Mutating a minibinder against a Flavobacteriaceae GLPGLI family protein

The target is a GLPGLI family protein from Flavobacteriaceae, possibly a single domain of it.

Target sequence: MKYLFSLATILLTMNILSAQDSIKTYKIESRTFEIEKKYQVNEISIKSNSTYINTLYKVYEKSQIANYKNLTPSIKENGTFRKKGDFYFLKPYNQNFEMGCYKITAKKMVYYYDWHDKIKKGAIFRRIKQ

Starting binder: MEELIIGGFPVKVEDGRALIEAETDNPEMVFEVVLNNDGKVTIRTAYKPKSKKATYDEAAKIYQKALEIIKKFWPGKEIQTLI

Predicted starting complex, target first:
């Protein structure tokens, strides 16, 4: 009886923690804006615990884009987010300002800049499978 | 907050951040800029080609102008650019 209740409590706790670990990942592929032609892949993962990871991979050849995850990231940024309506406001741990305002749906994560109440649309990230 | 025109681009700057609106004929680009607590400068870019003739070579020229503006506000800082 006692060990059965303890095991059930552990199993329920593990299930609750597992259900709270959902991650949605969005990606954009582009050429860099550097004079020398290079490519990049930018991944943003949004987690149910109100944290995010933003990862940039620099790719020297276009053929490497399909396997970008085998590369070492050139930038990795972590932080928290808050929601206001359909908008997500990202705050990197190493900054005093929120940077990055996004509208996030099941299929897309759309960058908006929001500076002194002027909002303009930017890059479109598309959902990928984990 | 200070509002300027530098190299033909509207620039809004305040302590620790800037916005550069490079609204050219093609492409349209916007740079959101923040000085991080670790002393690095982070740029997020919005790239919007207005026609099929837009090339990344034109975007690279605009980006270089934006970098020169950012380096005037924060000289000697390491710059990281995200999309």
């Amino acid at each position: 009886m006692k060990y059965l209740f303890s095991l059930a409590t552990i199993l329920l706790t593990m299930n609750i923690l597992s259900a709270q670990d959902s991650i949605k990942t969005y990606k954009i592929e582009s050429r860099t804006f550097e004079i020398e032609k290079k490519y990049q892949v930018n991944e943003i993962s949004i987690k149910s615990n109100s944290t995010y990871i933003n990862t940039l991979y620099k790719v020297y050849e276009k053929s490497q884009i399909a396997n970008y995850k085998n590369l070492t990231p050139s930038i990795k940024e972590n932080g928290t987010f808050r929601k206001k309506g359909d908008f997500y406001f990202l705050k990197p741990y190493n900054q005093n300002f929120e940077m990055g305002c996004y509208k996030i749906t099941a299929k897309k994560m759309v960058y908006y800049y929001d500076w002194h109440d002027k909002i303009k649309k930017g890059a479109i990230f598309r959902r990928i499978k984990q | 907050m200070e509002e300027l025109i530098i190299g033909g681009f509207p620039v809004k700057v305040e302590d620790g951040r800037a916005l550069i609106e490079a609204e050219t004929d093609n492409p349209e680009m916007v740079f959101e800029v923040v000085l991080n607590n670790d002393g690095k400068v982070t740029i997020r870019t919005a790239y919007k080609p207005k026609s099929k003739k837009a090339t990344y070579d034109e975007a690279a020229k605009i980006y270089q102008k934006a970098l020169e503006i950012i380096k005037k506000f924060w000289p000697g800082k390491e710059i990281q650019t995200l999309i």

Every structure and binding outcome here is a computational prediction, not a measurement.

Binding after L19K, E32F and R44H is predicted to be much weaker. Binder Lys19 trades packing on target Tyr113 and Trp115 for a salt bridge to Asp114. Phe32 loses the glutamate's hydrogen bond to target Tyr111, and His44 keeps only packing on Met99, giving up arginine's salt bridge to Glu77 and its hydrogen bonds. The lost polar contacts probably outweigh the new one.

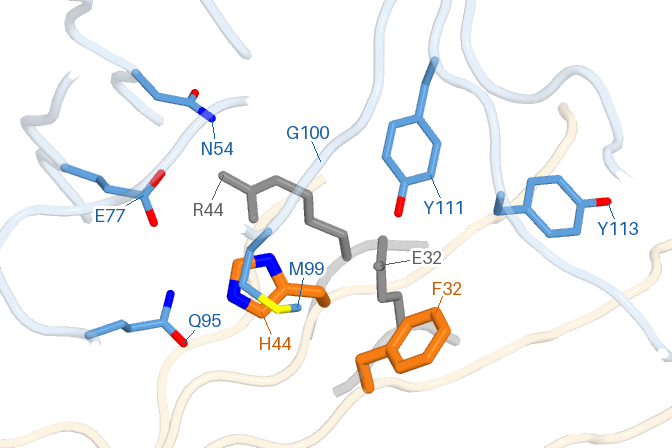
R44H and E32F near target Glu77, Met99 and Tyr111, with old side chains gray, new ones orange and target residues blue. These views use one predicted model apiece and draw its polar contacts as dashes; some don't hold up in repeat predictions, and the text doesn't count them.

Checked in silico, L19F, E21K and Q64Y look like a downgrade. Binder Phe19 finds no stable contact where leucine had packed. That may cost more than is gained from Lys21 switching salt-bridge partners, from target Lys118 to Asp114, or from Tyr64 hydrogen bonding to the target's Ile35 backbone.

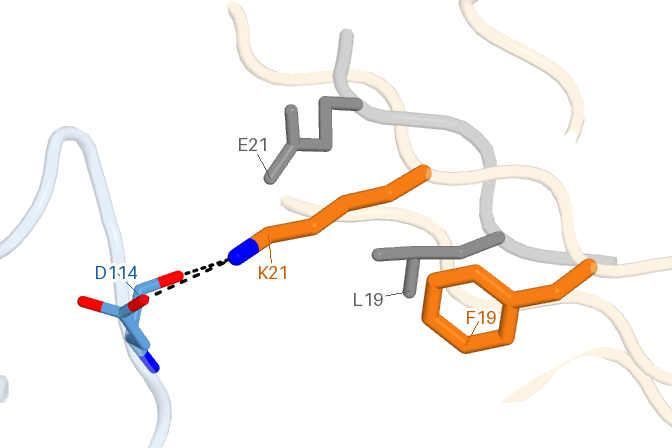
E21K and L19F near target Asp114, with the old binder overlaid on the new pose.

The combination of E14A, V34S and A46G is worth a look because it impairs predicted binding. Binder Ala14 lets go of target Trp115 and His116, and Gly46 only grazes Tyr111, where alanine had packed. Ser34 gains a hydrogen bond to target Gln95, apparently too little to compensate.

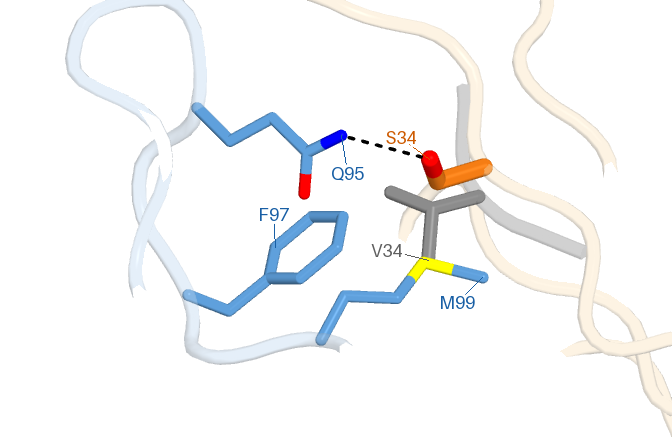
V34S beside target Gln95, Phe97 and Met99.

Binding after E21Y is predicted to be stronger. On the binder's third strand, glutamate had paired with target Lys118. Tyrosine instead packs on Trp115 and His116 and hydrogen bonds to Asp114 and the His116 backbone, while binder Lys12 gains a salt bridge to target Asp117. A ring with a polar tip seems to suit this partly aromatic, partly charged patch. E21Y joins the parent sequence, the best design so far, on which further mutations are made.

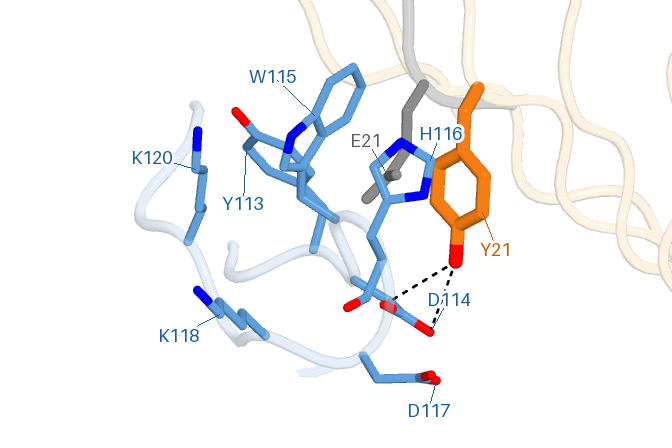
E21Y beside target Asp114, Trp115, His116 and Lys118.

Modelled in silico, T45Q looks like a downgrade. Both side chains pack on target Phe33 from the binder's fifth strand, so the local contacts do not explain it. Threonine's branched side chain may simply suit a strand better.

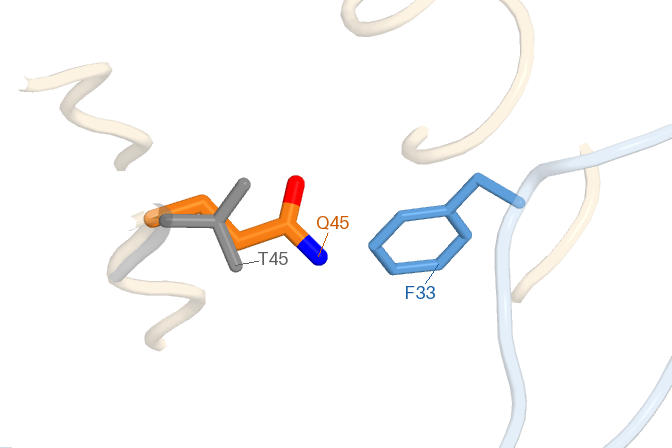
T45Q beside target Phe33.

Together, V30A, R44K and A60S merit attention because they improve predicted binding. Binder Ala30 preserves valine's packing on target Tyr113 and Trp115. Lys44 gives up arginine's salt bridge to target Glu77 but packs on Gly100, Tyr102 and Tyr111 and hydrogen bonds to Tyr102. On the binder helix, Ser60 bonds to the target's Phe33 backbone, which alanine only brushed. No mutation can be credited alone, and all three enter the parent sequence.

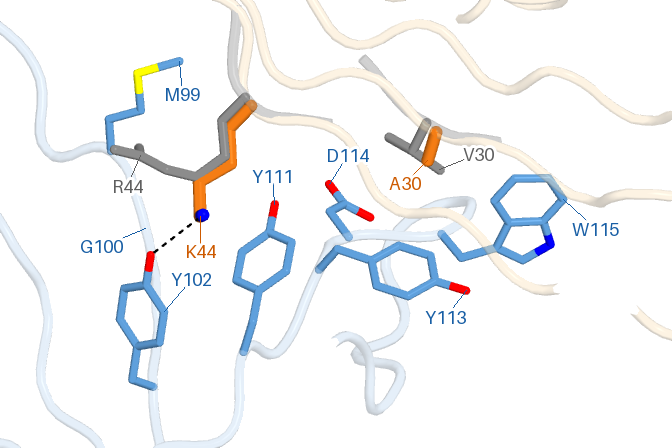
R44K and V30A among target Tyr102, Tyr111, Tyr113 and Trp115.

Binding after E28A, V34H and S60V is expected to be much weaker. Binder Ala28 loses the glutamate's hold on target Tyr113, Trp115 and Lys120. His34 shifts from target Gln95 toward Phe97, and Val60 replaces serine's backbone hydrogen bond with packing. Hydrophobic contact seems a poor substitute for the lost polar links.

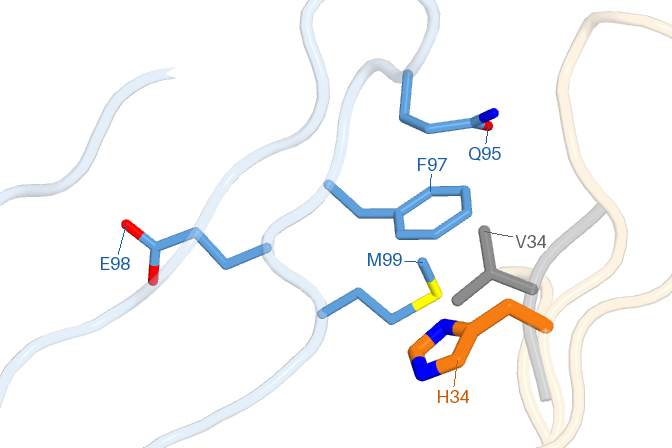
V34H beside target Gln95, Phe97 and Met99.

In silico, E32A, Y56D and T81V look like a severe downgrade, with no reliable binding arrangement emerging. In the parent, binder Glu32 contacts target Met99 and Tyr111, and Tyr56 packs on Arg31 and Phe33. Thr81 hardly reaches the target, so the other two are likelier culprits.

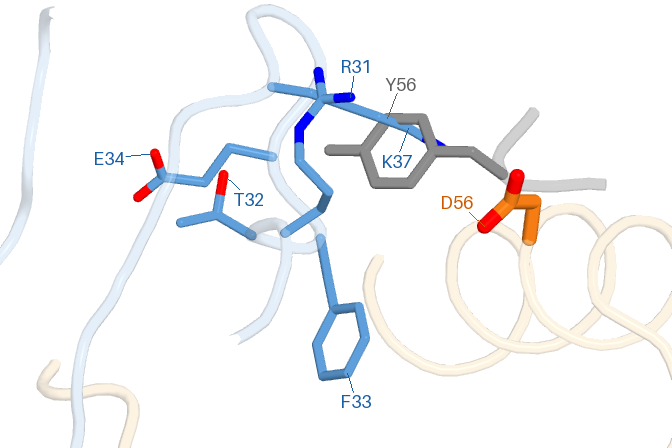
Y56D with target Arg31 and Phe33.

The set L19K, A22I and E23S is of interest because it sharply impairs predicted binding. Binder Lys19 leaves target Asp114 for the Glu98 backbone, and Ile22 makes no lasting contact. Ser23 still packs on target Trp115 but loses glutamate's hydrogen bond to His116, perhaps for lack of reach.

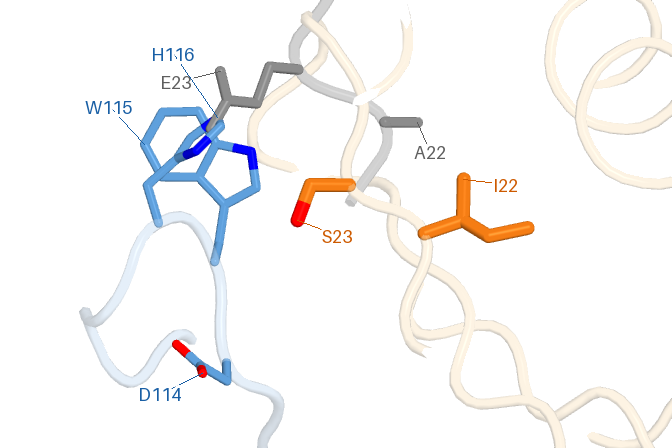
E23S and A22I near target Trp115 and His116, with the old binder overlaid on the new pose.

Binding after N37Y is predicted to be far weaker, and the binder no longer docks convincingly. Its loop residue Asn37 had hydrogen bonded to the target's Asn94 backbone and to Asn96, while packing on Asn94 and Gln95. A bulky ring probably cannot fit this close polar network.

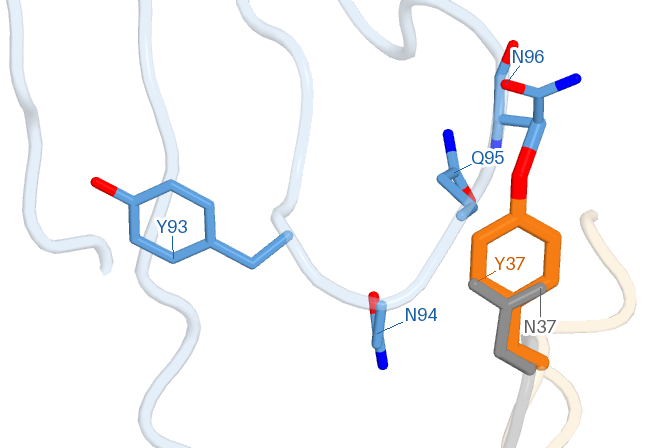
N37Y with target Asn94, Gln95 and Asn96.

Tested computationally, K12Y, T42N and A59V look like a downgrade. Binder Asn42 adds a hydrogen bond to target Gln95, but binder Asn36 loses its own, and Val59 packs on target Phe33 as alanine did. Tyr12 forfeits the salt bridge to target Asp117, a plausible source of the decline.

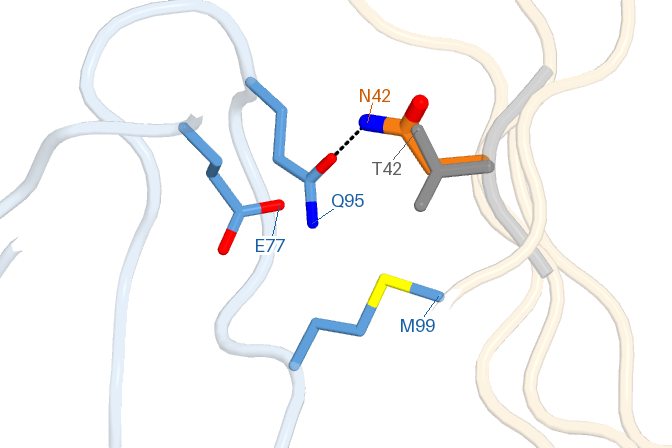
T42N near target Gln95 and Met99.

G16E is worth a look because it leaves predicted binding about where it was. Glycine in this binder loop only skimmed target Phe97; glutamate packs on it and hydrogen bonds to Asn96. The added contacts bring no clear benefit, and the parent sequence stays.

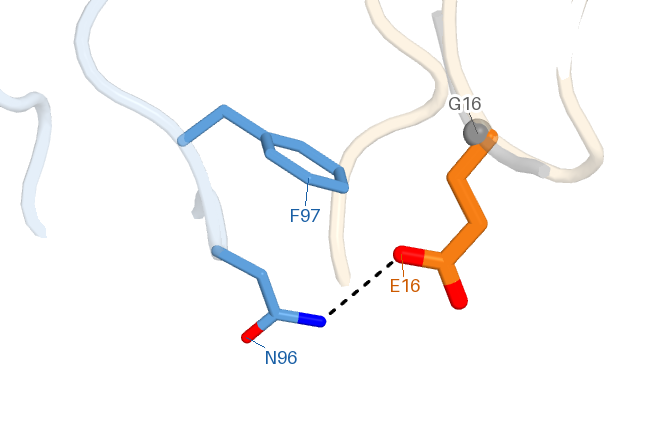
G16E beside target Asn96 and Phe97.

Binding after P10V, E32K and D57S is predicted to be about the same. Binder Val10 packs on target His116 like proline, and Ser57 gives up only a marginal contact. Despite the charge reversal, Lys32 keeps the packing on target Met99 and hydrogen bonds to the Glu98 backbone instead of Tyr111. Length and a polar tip may matter more here than charge. The parent is kept.

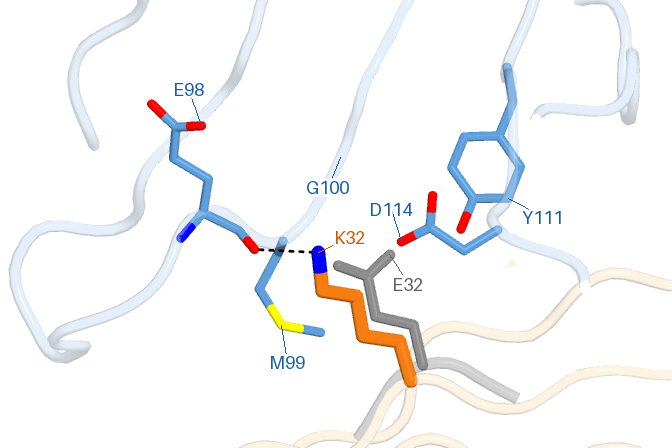
E32K near target Glu98, Met99 and Tyr111.

Checked in silico, I43A looks like a wash. Either side chain on this binder strand scarcely meets target Met99, so there is little contact to lose, and the parent is unchanged.

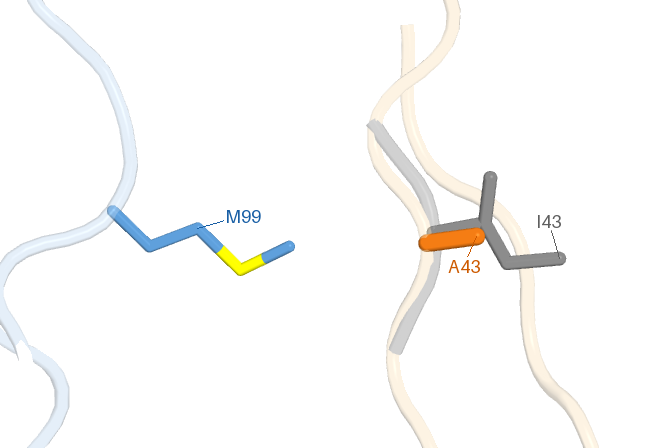
I43A near target Met99.

The trial with M29Q, E32T and Y47R is instructive because it greatly impairs predicted binding. Binder Met29 and Tyr47 both packed on target Phe33; glutamine loses that contact and arginine barely retains it, as might be expected of polar groups facing a hydrophobic ring. The short Thr32 also loses target Met99 and Tyr111.

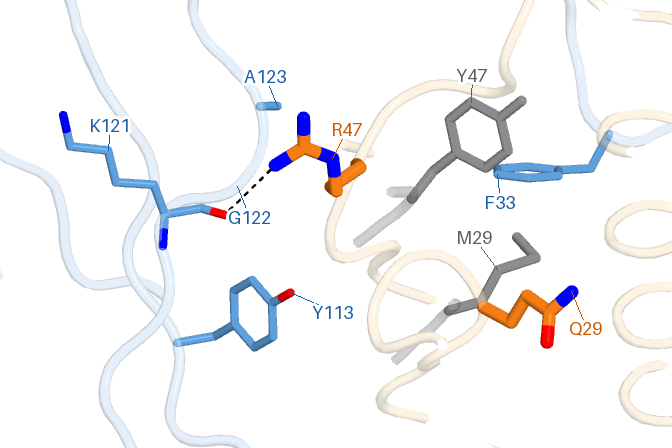
Y47R and M29Q near target Phe33 and Ala123.

Binding after D38T is expected to be far weaker, with no dependable placement of the binder. Its Asp38 only brushed target Asn94, so contacts do not explain this. A branched residue might distort the loop that presents binder Asn37.

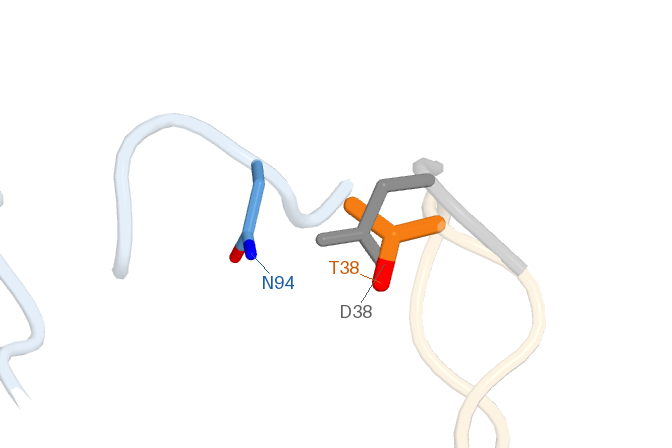
D38T with target Asn94.

Modelled together, D15I, E23N and K48W look like a major downgrade. Binder Ile15, like aspartate, only grazes target Phe97. Asn23 loses target Trp115 and His116, and Trp48 swaps a hydrogen bond to the Lys121 backbone for packing on Phe33. Either loss could contribute.

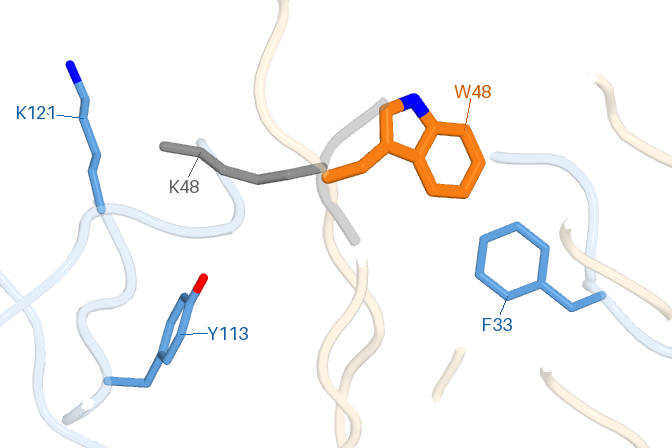
K48W near target Phe33 and Lys121.

The best design overall carries E21Y, V30A, R44K and A60S. It is predicted to bind far better than the starting binder, and its interface is modelled with confidence.

Final binder: MEELIIGGFPVKVEDGRALIYAETDNPEMAFEVVLNNDGKVTIKTAYKPKSKKATYDEASKIYQKALEIIKKFWPGKEIQTLI

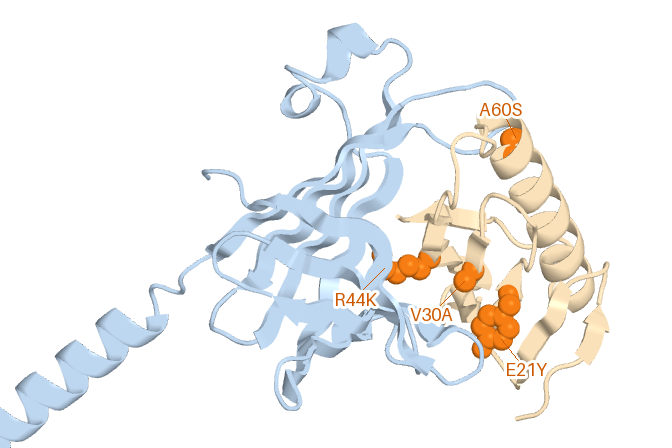
The final complex, with the target pale blue, the binder pale orange and side chains that differ from the start as orange spheres.

Against the target's stretch from Tyr113 to Asp117, the predictions favor a binder with tyrosine at 21, the only improvement isolated to one mutation. Around it they favor Leu19, a small Ala30, glutamates at 23 and 28, and Lys12 opposite target Asp117. Around target Phe33, they favor hydrophobic and aromatic packing from binder Met29, Tyr47 and Tyr56, with Thr45 alongside and Ser60 bonding to the target backbone. Near target Met99, Tyr102 and Tyr111, they favor long, polar-tipped binder side chains: lysine at 44, and glutamate or possibly lysine at 32. Most of these preferences come from grouped mutations and remain tentative.

The clearest things to avoid are tyrosine at 37 or threonine at 38 in the binder loop facing target Asn94, and glutamine at 45, each of which weakens predicted binding alone. Short or aromatic residues at binder position 32, and lysine or phenylalanine at 19, appear only in designs predicted to be worse. Binder positions 16 and 43 accept the substitutions tried, but with no predicted gain.